The target is barstar from Actinomadura coerulea, a protein annotated as an inhibitor of the ribonuclease barnase.

Target sequence: MTSPPHWLTLTSDPVPGAVDGHACRTRAAFFHEAARALDLPDYFGHNWDALLDCLRDLDQPALTVARADELLAEEDPRDLAILLEILAEREVPTTFAAAPERMPVLRTRLAAALP

The site is mostly helical. It offers hydrophobic side chains (Trp48, Leu52, Ile82, Ile86) among acidic ones (Asp49, Glu85, Glu89) and basic ones (Arg56, Arg78), with Asn47 and Pro115 in loops.

The binder is a 126-residue nanobody, numbered sequentially along its chain rather than by an antibody scheme.

Starting binder: QVQLVESGGGLVQAGGSLRLSCAASGRGFSTYSFGWFRQAQGKEREFVATISSSGGRTYYTNSVKGRFTISRDDATNTVYLQMNSLKPEDTAIYYCAASYNDDPVTIKGGSNLAYWGQGTQVTVSS

This is the structural model for those sequences.
């Protein structure tokens, strides 16, 4: 990946109030944390289609992930690709944070997951 | 994201056959499961059939089992619904939908699938 898309920011700076990628190594855990962080409605179905539907209805959604190198790391790499495609549809402003020593891992995963 | 366009609908006599096509444009066809849904005038949209992202699993509503066959061709990015032994109650607008989920229970629910086509009319005369 030569550069991330304009809606995606990578940083090694602290990101307060973020979804913690360490707590979101699985799909199920990510959906629980995303529901809280994005204030998703009670009827959110905890699946990728439902997340896309909710993001379409939100006013100015944004997502910040700390330890993003660990996000969905226990899942098939296709899950990270699906998440990025969903965020790209509305160009949801997204920040992925990782420690400097973990940034190469994050960038490698993003290169494989982005088109 | 994917754009879906259905075709192949039309008027057919009871007992006849039609083959619907759903052309997908965009990236990631092999990532999606697909479903066919239908909506008769005055009724809610109902599930008809689904095919998994690998193509290895298919699922049908009871009223179409043995008559309808869903298939996918990843080389042409097209999903099909072969409809045989058509009955007047099959009259509806047929919609193709794409889902990131492979779970047929989630797909059967139908309300939150990622992408939808605009539909094609099927009319079965008695």
């Amino acid at each position: 990946m030569t550069s991330p898309p304009h809606w995606l920011t990578l940083t090694s700076d602290p990101v307060p109030g973020a979804v913690d990628g360490h707590a979101c190594r699985t799909r199920a855990a990510f959906f629980h944390e995303a529901a809280r962080a994005l204030d998703l409605p009670d009827y959110f179905g905890h699946n990728w289609d439902a997340l896309l539907d909710c993001l379409r209805d939100l006013d100015q959604p944004a997502l910040t992930v700390a330890r993003a190198d660990e996000l969905l790391a226990e899942e098939d790499p296709r899950d990270l690709a699906i998440l990025l495609e969903i965020l790209a549809e509305r160009e949801v402003p997204t920040t992925f944070a990782a420690a400097p020593e973990r940034m190469p891992v994050l960038r490698t995963r993003l290169a494989a997951a982005l088109p | 994201q994917v754009q879906l366009v259905e075709s192949g609908g039309g008027l057919v006599q009871a007992g006849g056959s039609l083959r619907l096509s759903c052309a997908a444009s965009g990236r990631g066809f092999s990532t999606y499961s697909f479903g066919w849904f239908r909506q008769a005038q005055g009724k809610e949209r109902e599930f008809v059939a689904t095919i998994s992202s690998s193509g290895g699993r298919t699922y049908y509503t009871n009223s179409v089992k043995g008559r309808f066959t869903i298939s996918r061709d990843d080389a042409t990015n097209t999903v099909y619904l072969q409809m045989n032994s058509l009955k007047p109650e099959d009259t509806a607008i047929y919609y193709c939908a794409a889902s990131y989920n492979d779970d047929p229970v989630t797909i059967k629910g139908g309300s939150n699938l990622a992408y939808w086509g605009q539909g094609t009319q099927v009319t079965v005369s008695s």

All structures and binding changes here are computed, and none is measured in the lab. Each design makes one swap in the binder and is compared with the parent sequence, the best design up to that point.

## Design 1: Tyr100Trp

Is Tyr100Trp, in CDR3, expected to outperform the parent sequence?

Prediction: No, it falls far short. The binder's Tyr100 rests against the target's Trp48, Ile82, Glu85 and Ile86, hydrogen-bonding to Glu85 and, through its backbone, to Asp49. With tryptophan, no reliable binding pose emerges. The double ring is probably too large for this space.

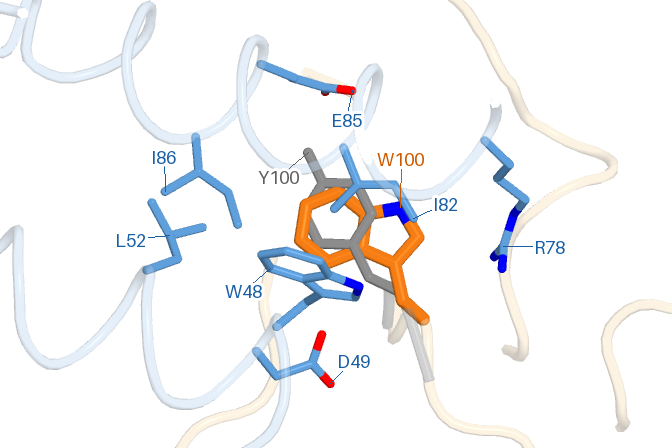
Tyr100Trp with the old side chain in gray, the new one in orange and target residues, including Trp48, Ile82, Glu85 and Ile86, in blue. Dashes in these pictures mark polar contacts in a single prediction; a bond that most other predictions lack is treated as absent in the text.

## Design 2: Leu113Tyr

Does Leu113Tyr, in CDR3, make a better binder in the model?

Prediction: No, a much poorer one. The binder's Leu113 only grazes the target's Asp49, yet the tyrosine variant cannot be placed with confidence. So small a contact does not explain the loss; leucine may help shape the loop.

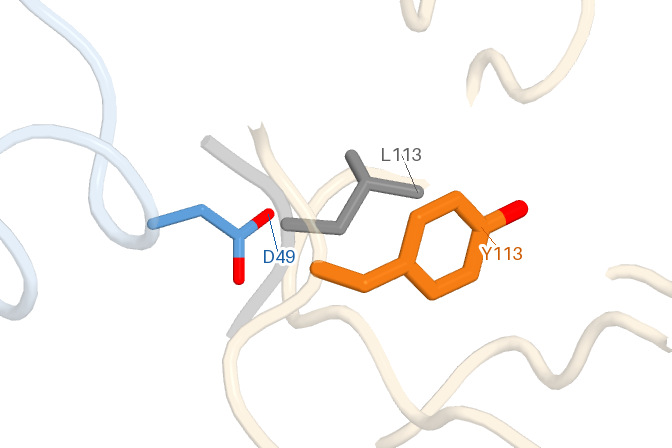
Leu113Tyr beside the target's Asp49.

## Design 3: Tyr32Ala

Is predicted binding worse after Tyr32Ala, in CDR1?

Prediction: No, it is about the same. The target's Glu85 loses hydrogen bonds from the binder's Tyr32 and Gln1 backbone, and alanine makes no lasting contact. Meanwhile the binder's Asp102 gains a salt bridge to the target's Arg78. Either the lost bonds matter little or the bridge offsets them. The parent sequence is kept.

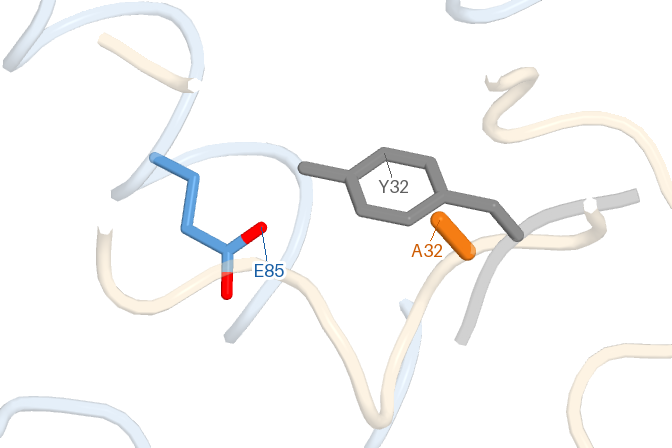
Tyr32Ala near the target's Glu85.

## Design 4: Leu113Asp

Would Leu113Asp, in CDR3, make modelled binding better or worse?

Prediction: Far worse. Like leucine, aspartate just brushes the target's Asp49. The binder gains hydrogen bonds from Ser53 to the target's Arg78 and from Asn101 to the target's Trp48 backbone, plus the Asp102 salt bridge to Arg78, while its Tyr32 lets go of Glu85. Repulsion from Asp49 may outweigh these gains, though tyrosine's poor showing suggests that leucine itself is missed.

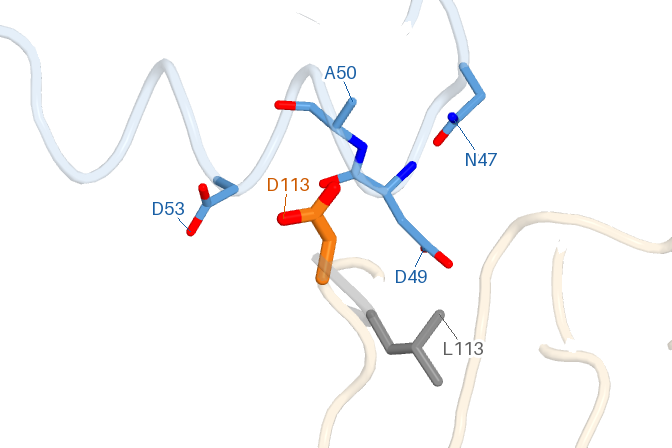
Leu113Asp with the target's Asn47, Asp49, Ala50 and Asp53.

## Design 5: Asn101Phe

Is it fair to expect Asn101Phe, in CDR3, to beat the parent sequence?

Prediction: No, it underperforms badly. The binder's Asn101 lies against the target's Asn47 and hydrogen-bonds to both Asn47 and Asp49. A phenyl ring can make neither bond, and the variant finds no dependable pose. This polar spot appears to need a compact polar partner.

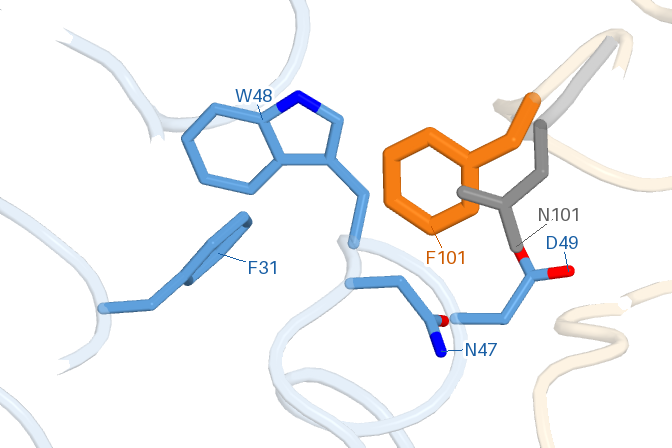
Asn101Phe laid onto the parent's pose, with the target's Phe31, Asn47, Trp48 and Asp49.

## Design 6: Ser53Val

Is the Ser53Val version, altered in CDR2, predicted to be the better binder?

Prediction: Yes, it is, and it becomes the parent sequence. Serine and valine both make only marginal contact with the target's Arg78, while the binder's Asn101 adds a hydrogen bond to the target's Trp48 backbone. Valine may suit the hydrocarbon stem of the arginine or steady nearby loops, but the contacts do not settle the cause.

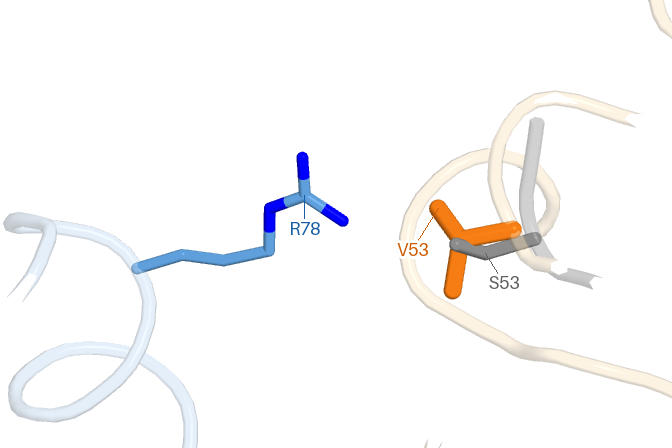
Ser53Val beside the target's Arg78.

## Design 7: Asn101Phe

With Val53 in place, is computed binding worse after Asn101Phe?

Prediction: Yes, much worse. The binder's Asn101 now hydrogen-bonds to the target's Asn47, Asp49 and Trp48 backbone, and phenylalanine again leaves the pose uncertain. The same result in two backgrounds supports a need for the amide, its small size or both.

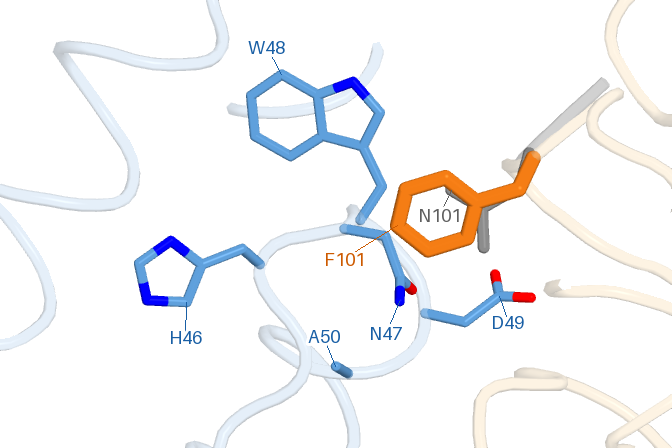
Asn101Phe laid onto the parent's pose, with target residues His46 through Ala50.

## Design 8: Tyr32Arg

Would Tyr32Arg, in CDR1, help or hurt predicted binding?

Prediction: It would hurt greatly. The binder's Tyr32 hydrogen-bonds to the target's Glu85, so a salt bridge looks plausible, but arginine yields no trustworthy pose. Since alanine is tolerated, the likely trouble is accommodating a long, charged side chain here.

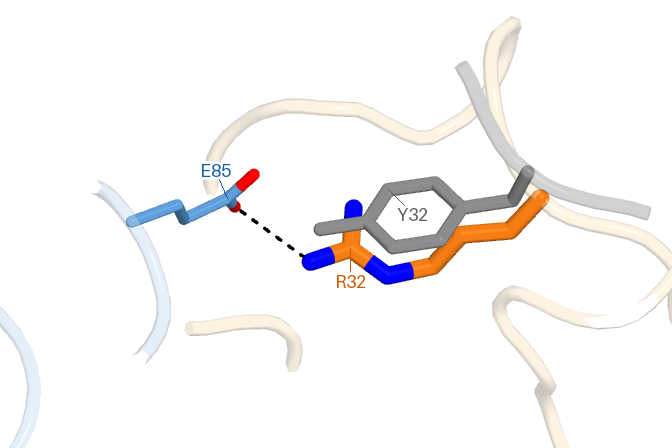
Tyr32Arg near the target's Glu85.

## Design 9: Ser99Thr

Does Ser99Thr, in CDR3, outperform the parent sequence in the model?

Prediction: No, it trails by a wide margin. Threonine keeps serine's hydrogen bond to the target's Asp49, and the binder's Tyr115 gains contact with the target's Leu52. However, the binder's Asn101 loses its bond to the target's Trp48 backbone. The added methyl group may nudge a closely fitted loop out of position.

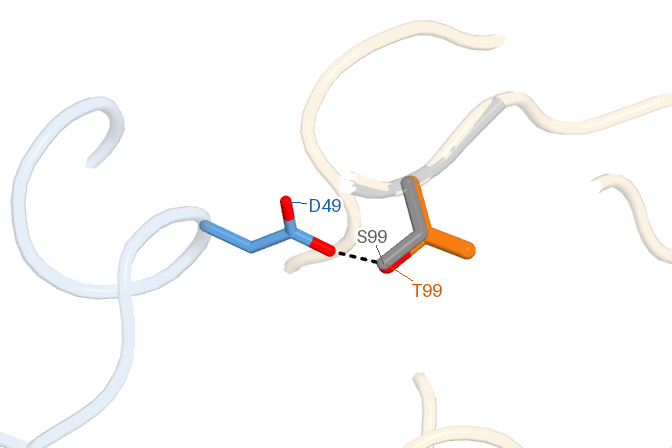
Ser99Thr beside the target's Asp49.

## Design 10: Ser99Ala

Should we expect a better binder from Ser99Ala, in CDR3?

Prediction: No, a far poorer one. Alanine lacks the hydroxyl that bonds to the target's Asp49, and no convincing complex is obtained. Together with threonine, this suggests that the position needs both a hydroxyl and very little bulk.

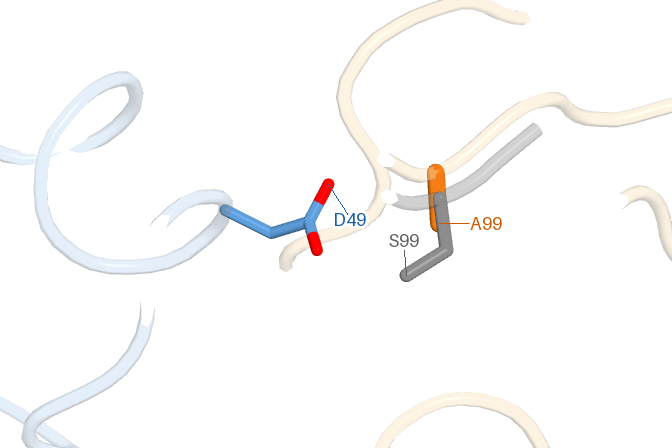
Ser99Ala beside the target's Asp49.

## Design 11: Thr31Leu

Is the binder predicted to be worse after Thr31Leu, in CDR1?

Prediction: No, it binds better, and Leu31 joins Val53 in the parent sequence. Threonine only skims the target's Arg78 at this stage, whereas leucine nestles against the target's Ile82. The binder's Arg27 also gains a salt bridge to the target's Glu85, while its Tyr32 and Asn112 lose contact with the target's Glu85 and Asp53, respectively. Hydrophobic packing and the new charge pair plausibly outweigh those losses.

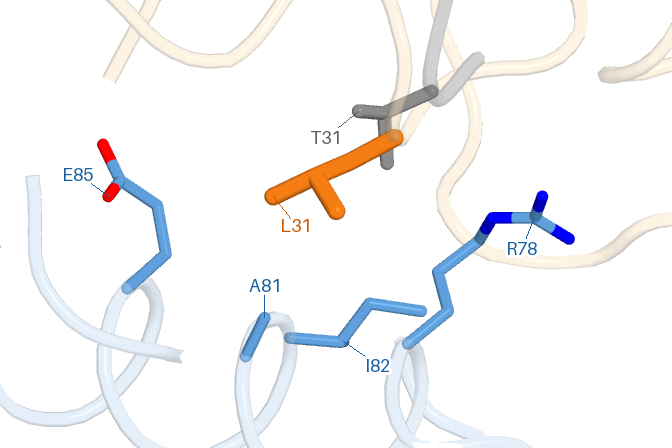
Thr31Leu with the target's Arg78, Ala81, Ile82 and Glu85.

## Design 12: Tyr100Phe

Would Tyr100Phe, in CDR3, strengthen or weaken modelled binding?

Prediction: Neither, so tyrosine stays. Phenylalanine preserves the packing against the target's Trp48, Ile82, Glu85 and Ile86 and the backbone bond to Asp49. It adds a backbone bond to the target's Arg78, while the binder's Asn101 stops packing against Asp49. Tyrosine no longer hydrogen-bonds to Glu85 in this parent sequence, which may be why its hydroxyl is dispensable.

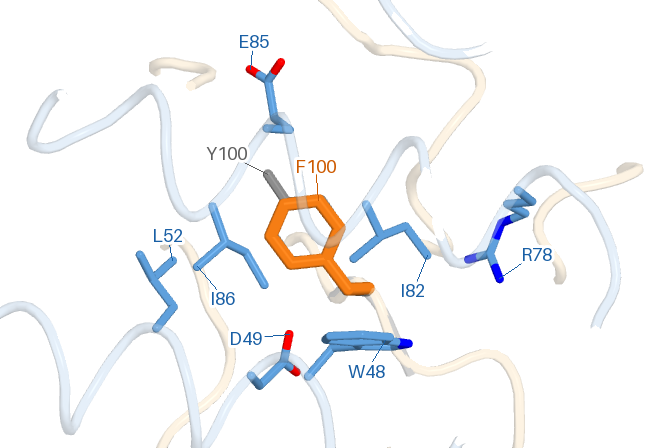
Tyr100Phe among the target's Trp48, Asp49, Arg78, Ile82, Glu85 and Ile86.

## Design 13: Ala114Val

Is Ala114Val, in CDR3, predicted to surpass the parent sequence?

Prediction: No, it does far less well. The backbone hydrogen bond to the target's Arg56 survives, and valine adds contact with the target's Asp49 and Leu52. More contact need not mean a better fit: the branched side chain may crowd Asp49, which the binder's Ser99, Tyr100 and Asn101 all engage.

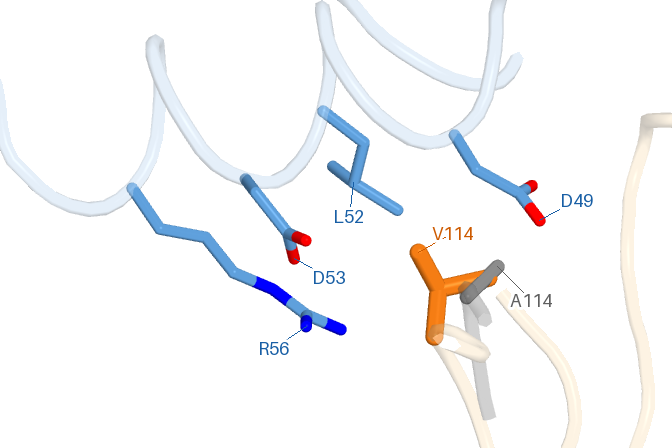
Ala114Val with the target's Asp49, Leu52, Asp53 and Arg56.

## Design 14: Tyr100His

Is the Tyr100His version of CDR3 a better binder by computation?

Prediction: No, it is much poorer. Histidine still meets the target's Trp48, Ile82 and Ile86, keeps the backbone bond to Asp49 and adds another bond to it, but no longer packs against Glu85. A smaller, more polar ring probably covers this hydrophobic patch less well. With tryptophan apparently too large, a six-membered ring seems the best match.

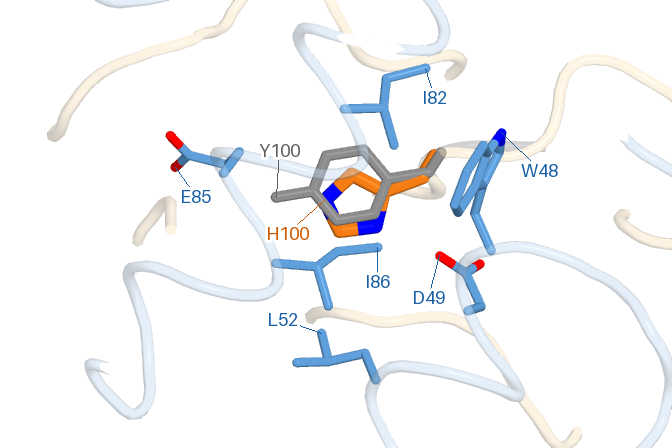
Tyr100His among the target's Trp48, Asp49, Ile82, Glu85 and Ile86.

## Design 15: Tyr115Met

Does predicted binding suffer after Tyr115Met, in CDR3?

Prediction: Yes, heavily. The binder's Tyr115 hydrogen-bonds to the target's Glu89, whereas methionine merely grazes the target's Arg56. The binder's Asn101 also loses its bonds to the target's Asn47 and Trp48 backbone, and its packing against Asp49. Tyrosine may therefore anchor the whole loop.

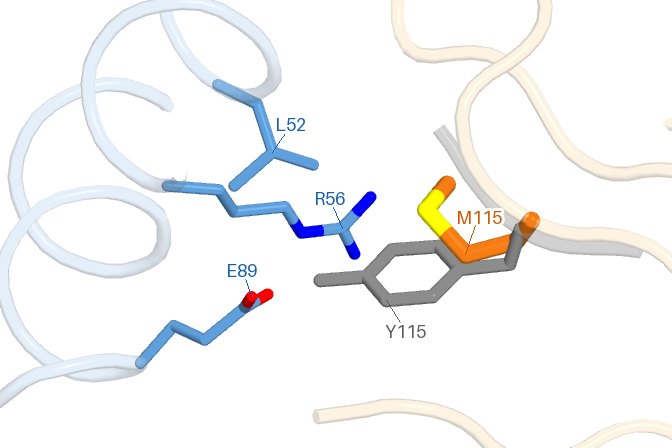
Tyr115Met with the target's Leu52, Arg56 and Glu89.

## Design 16: Thr106Asn

Would Thr106Asn, in CDR3, leave computed binding better or worse?

Prediction: Worse, though by less than the other losses so far. Threonine lightly touches the target's Asn47, and asparagine makes no consistent contact. The binder's Asn101 loses its packing and hydrogen bond with Asn47, and its bond to the target's Trp48 backbone. Thr106 seems to matter indirectly, by positioning Asn101.

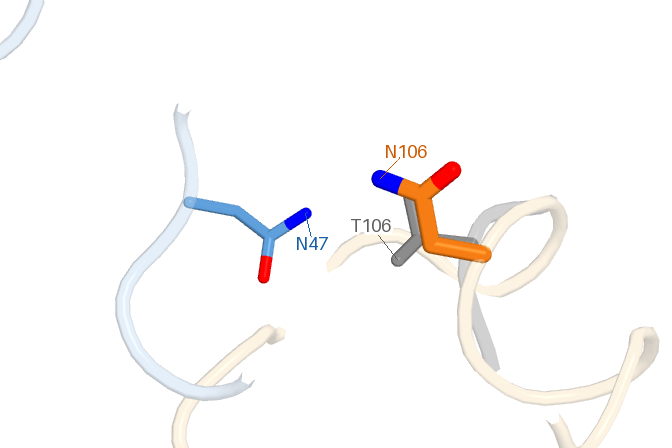
Thr106Asn near the target's Asn47.

## Design 17: Tyr32Phe

Is Tyr32Phe, in CDR1, expected to outdo the parent sequence?

Prediction: No, the two are on par, and tyrosine is retained. Since Thr31Leu, the binder's Tyr32 has had no persistent contact with the target, and phenylalanine has none either. Removing an apparently unused hydroxyl changes little, in keeping with the alanine result.

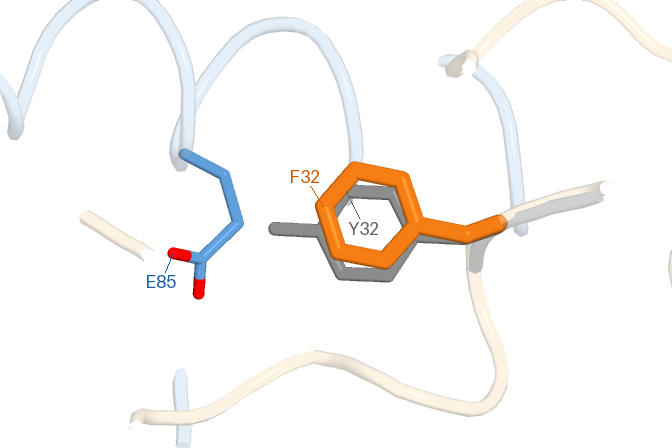
Tyr32Phe near the target's Glu85.

## Design 18: Ala114Asp

Does the model rate Ala114Asp, in CDR3, as the better binder?

Prediction: No, as a far poorer one. The binder's Ala114 bonds to the target's Arg56 through its backbone. Aspartate might seem a natural partner for that arginine, but the variant has no well-defined pose. Valine also fares badly, so limited room is a likely cause, perhaps compounded by repulsion from the target's Asp49.

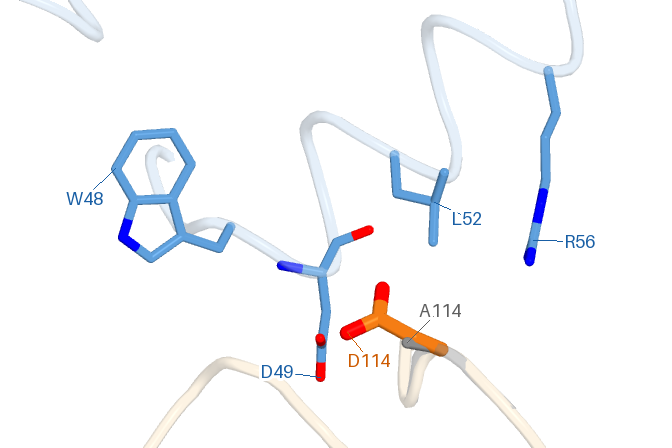
Ala114Asp laid onto the parent's pose, with the target's Trp48, Asp49, Leu52 and Arg56.

## What the target asks of a binder

The best design overall carries Thr31Leu/Ser53Val. It is predicted to bind far better than the starting nanobody, with a confidently modelled interface.

Final binder: QVQLVESGGGLVQAGGSLRLSCAASGRGFSLYSFGWFRQAQGKEREFVATISVSGGRTYYTNSVKGRFTISRDDATNTVYLQMNSLKPEDTAIYYCAASYNDDPVTIKGGSNLAYWGQGTQVTVSS

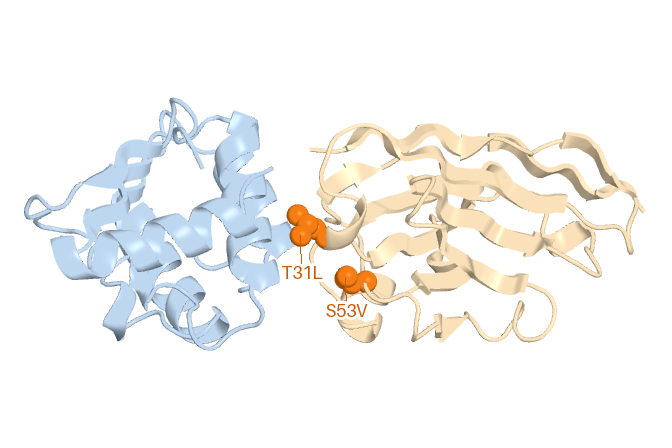
The final complex, with the target in pale blue, the binder in pale orange and the side chains that differ from the start as orange spheres.

The predictions favor leaving CDR3 to carry the interface. Binder position 100 wants tyrosine or phenylalanine over the target's Trp48, Ile82 and Ile86. Small polar side chains, the binder's Ser99 and Asn101, suit the target's Asp49 and, for Asn101, its Asn47 and Trp48 backbone. The binder's Ala114 stays small while its backbone meets the target's Arg56, and its Tyr115 supplies a hydroxyl to the target's Glu89. Leu113 and Thr106 in the binder are best kept despite their slight contacts.

The predicted gains come from aliphatic side chains in the other two loops: the binder's Leu31 against the target's Ile82, and its Val53, which in the final model packs against the target's Arg78. Alongside them, the binder's Arg27 and Gln1 backbone engage the target's Glu85. Binder position 32 tolerates alanine or phenylalanine.

The predictions argue against extra bulk at binder positions 99, 101 and 114, removing the hydroxyl at 99, tryptophan or histidine at 100, and methionine at 115. They also disfavor arginine at 32 and aspartate at 113 or 114, even where an opposite charge lies nearby on the target.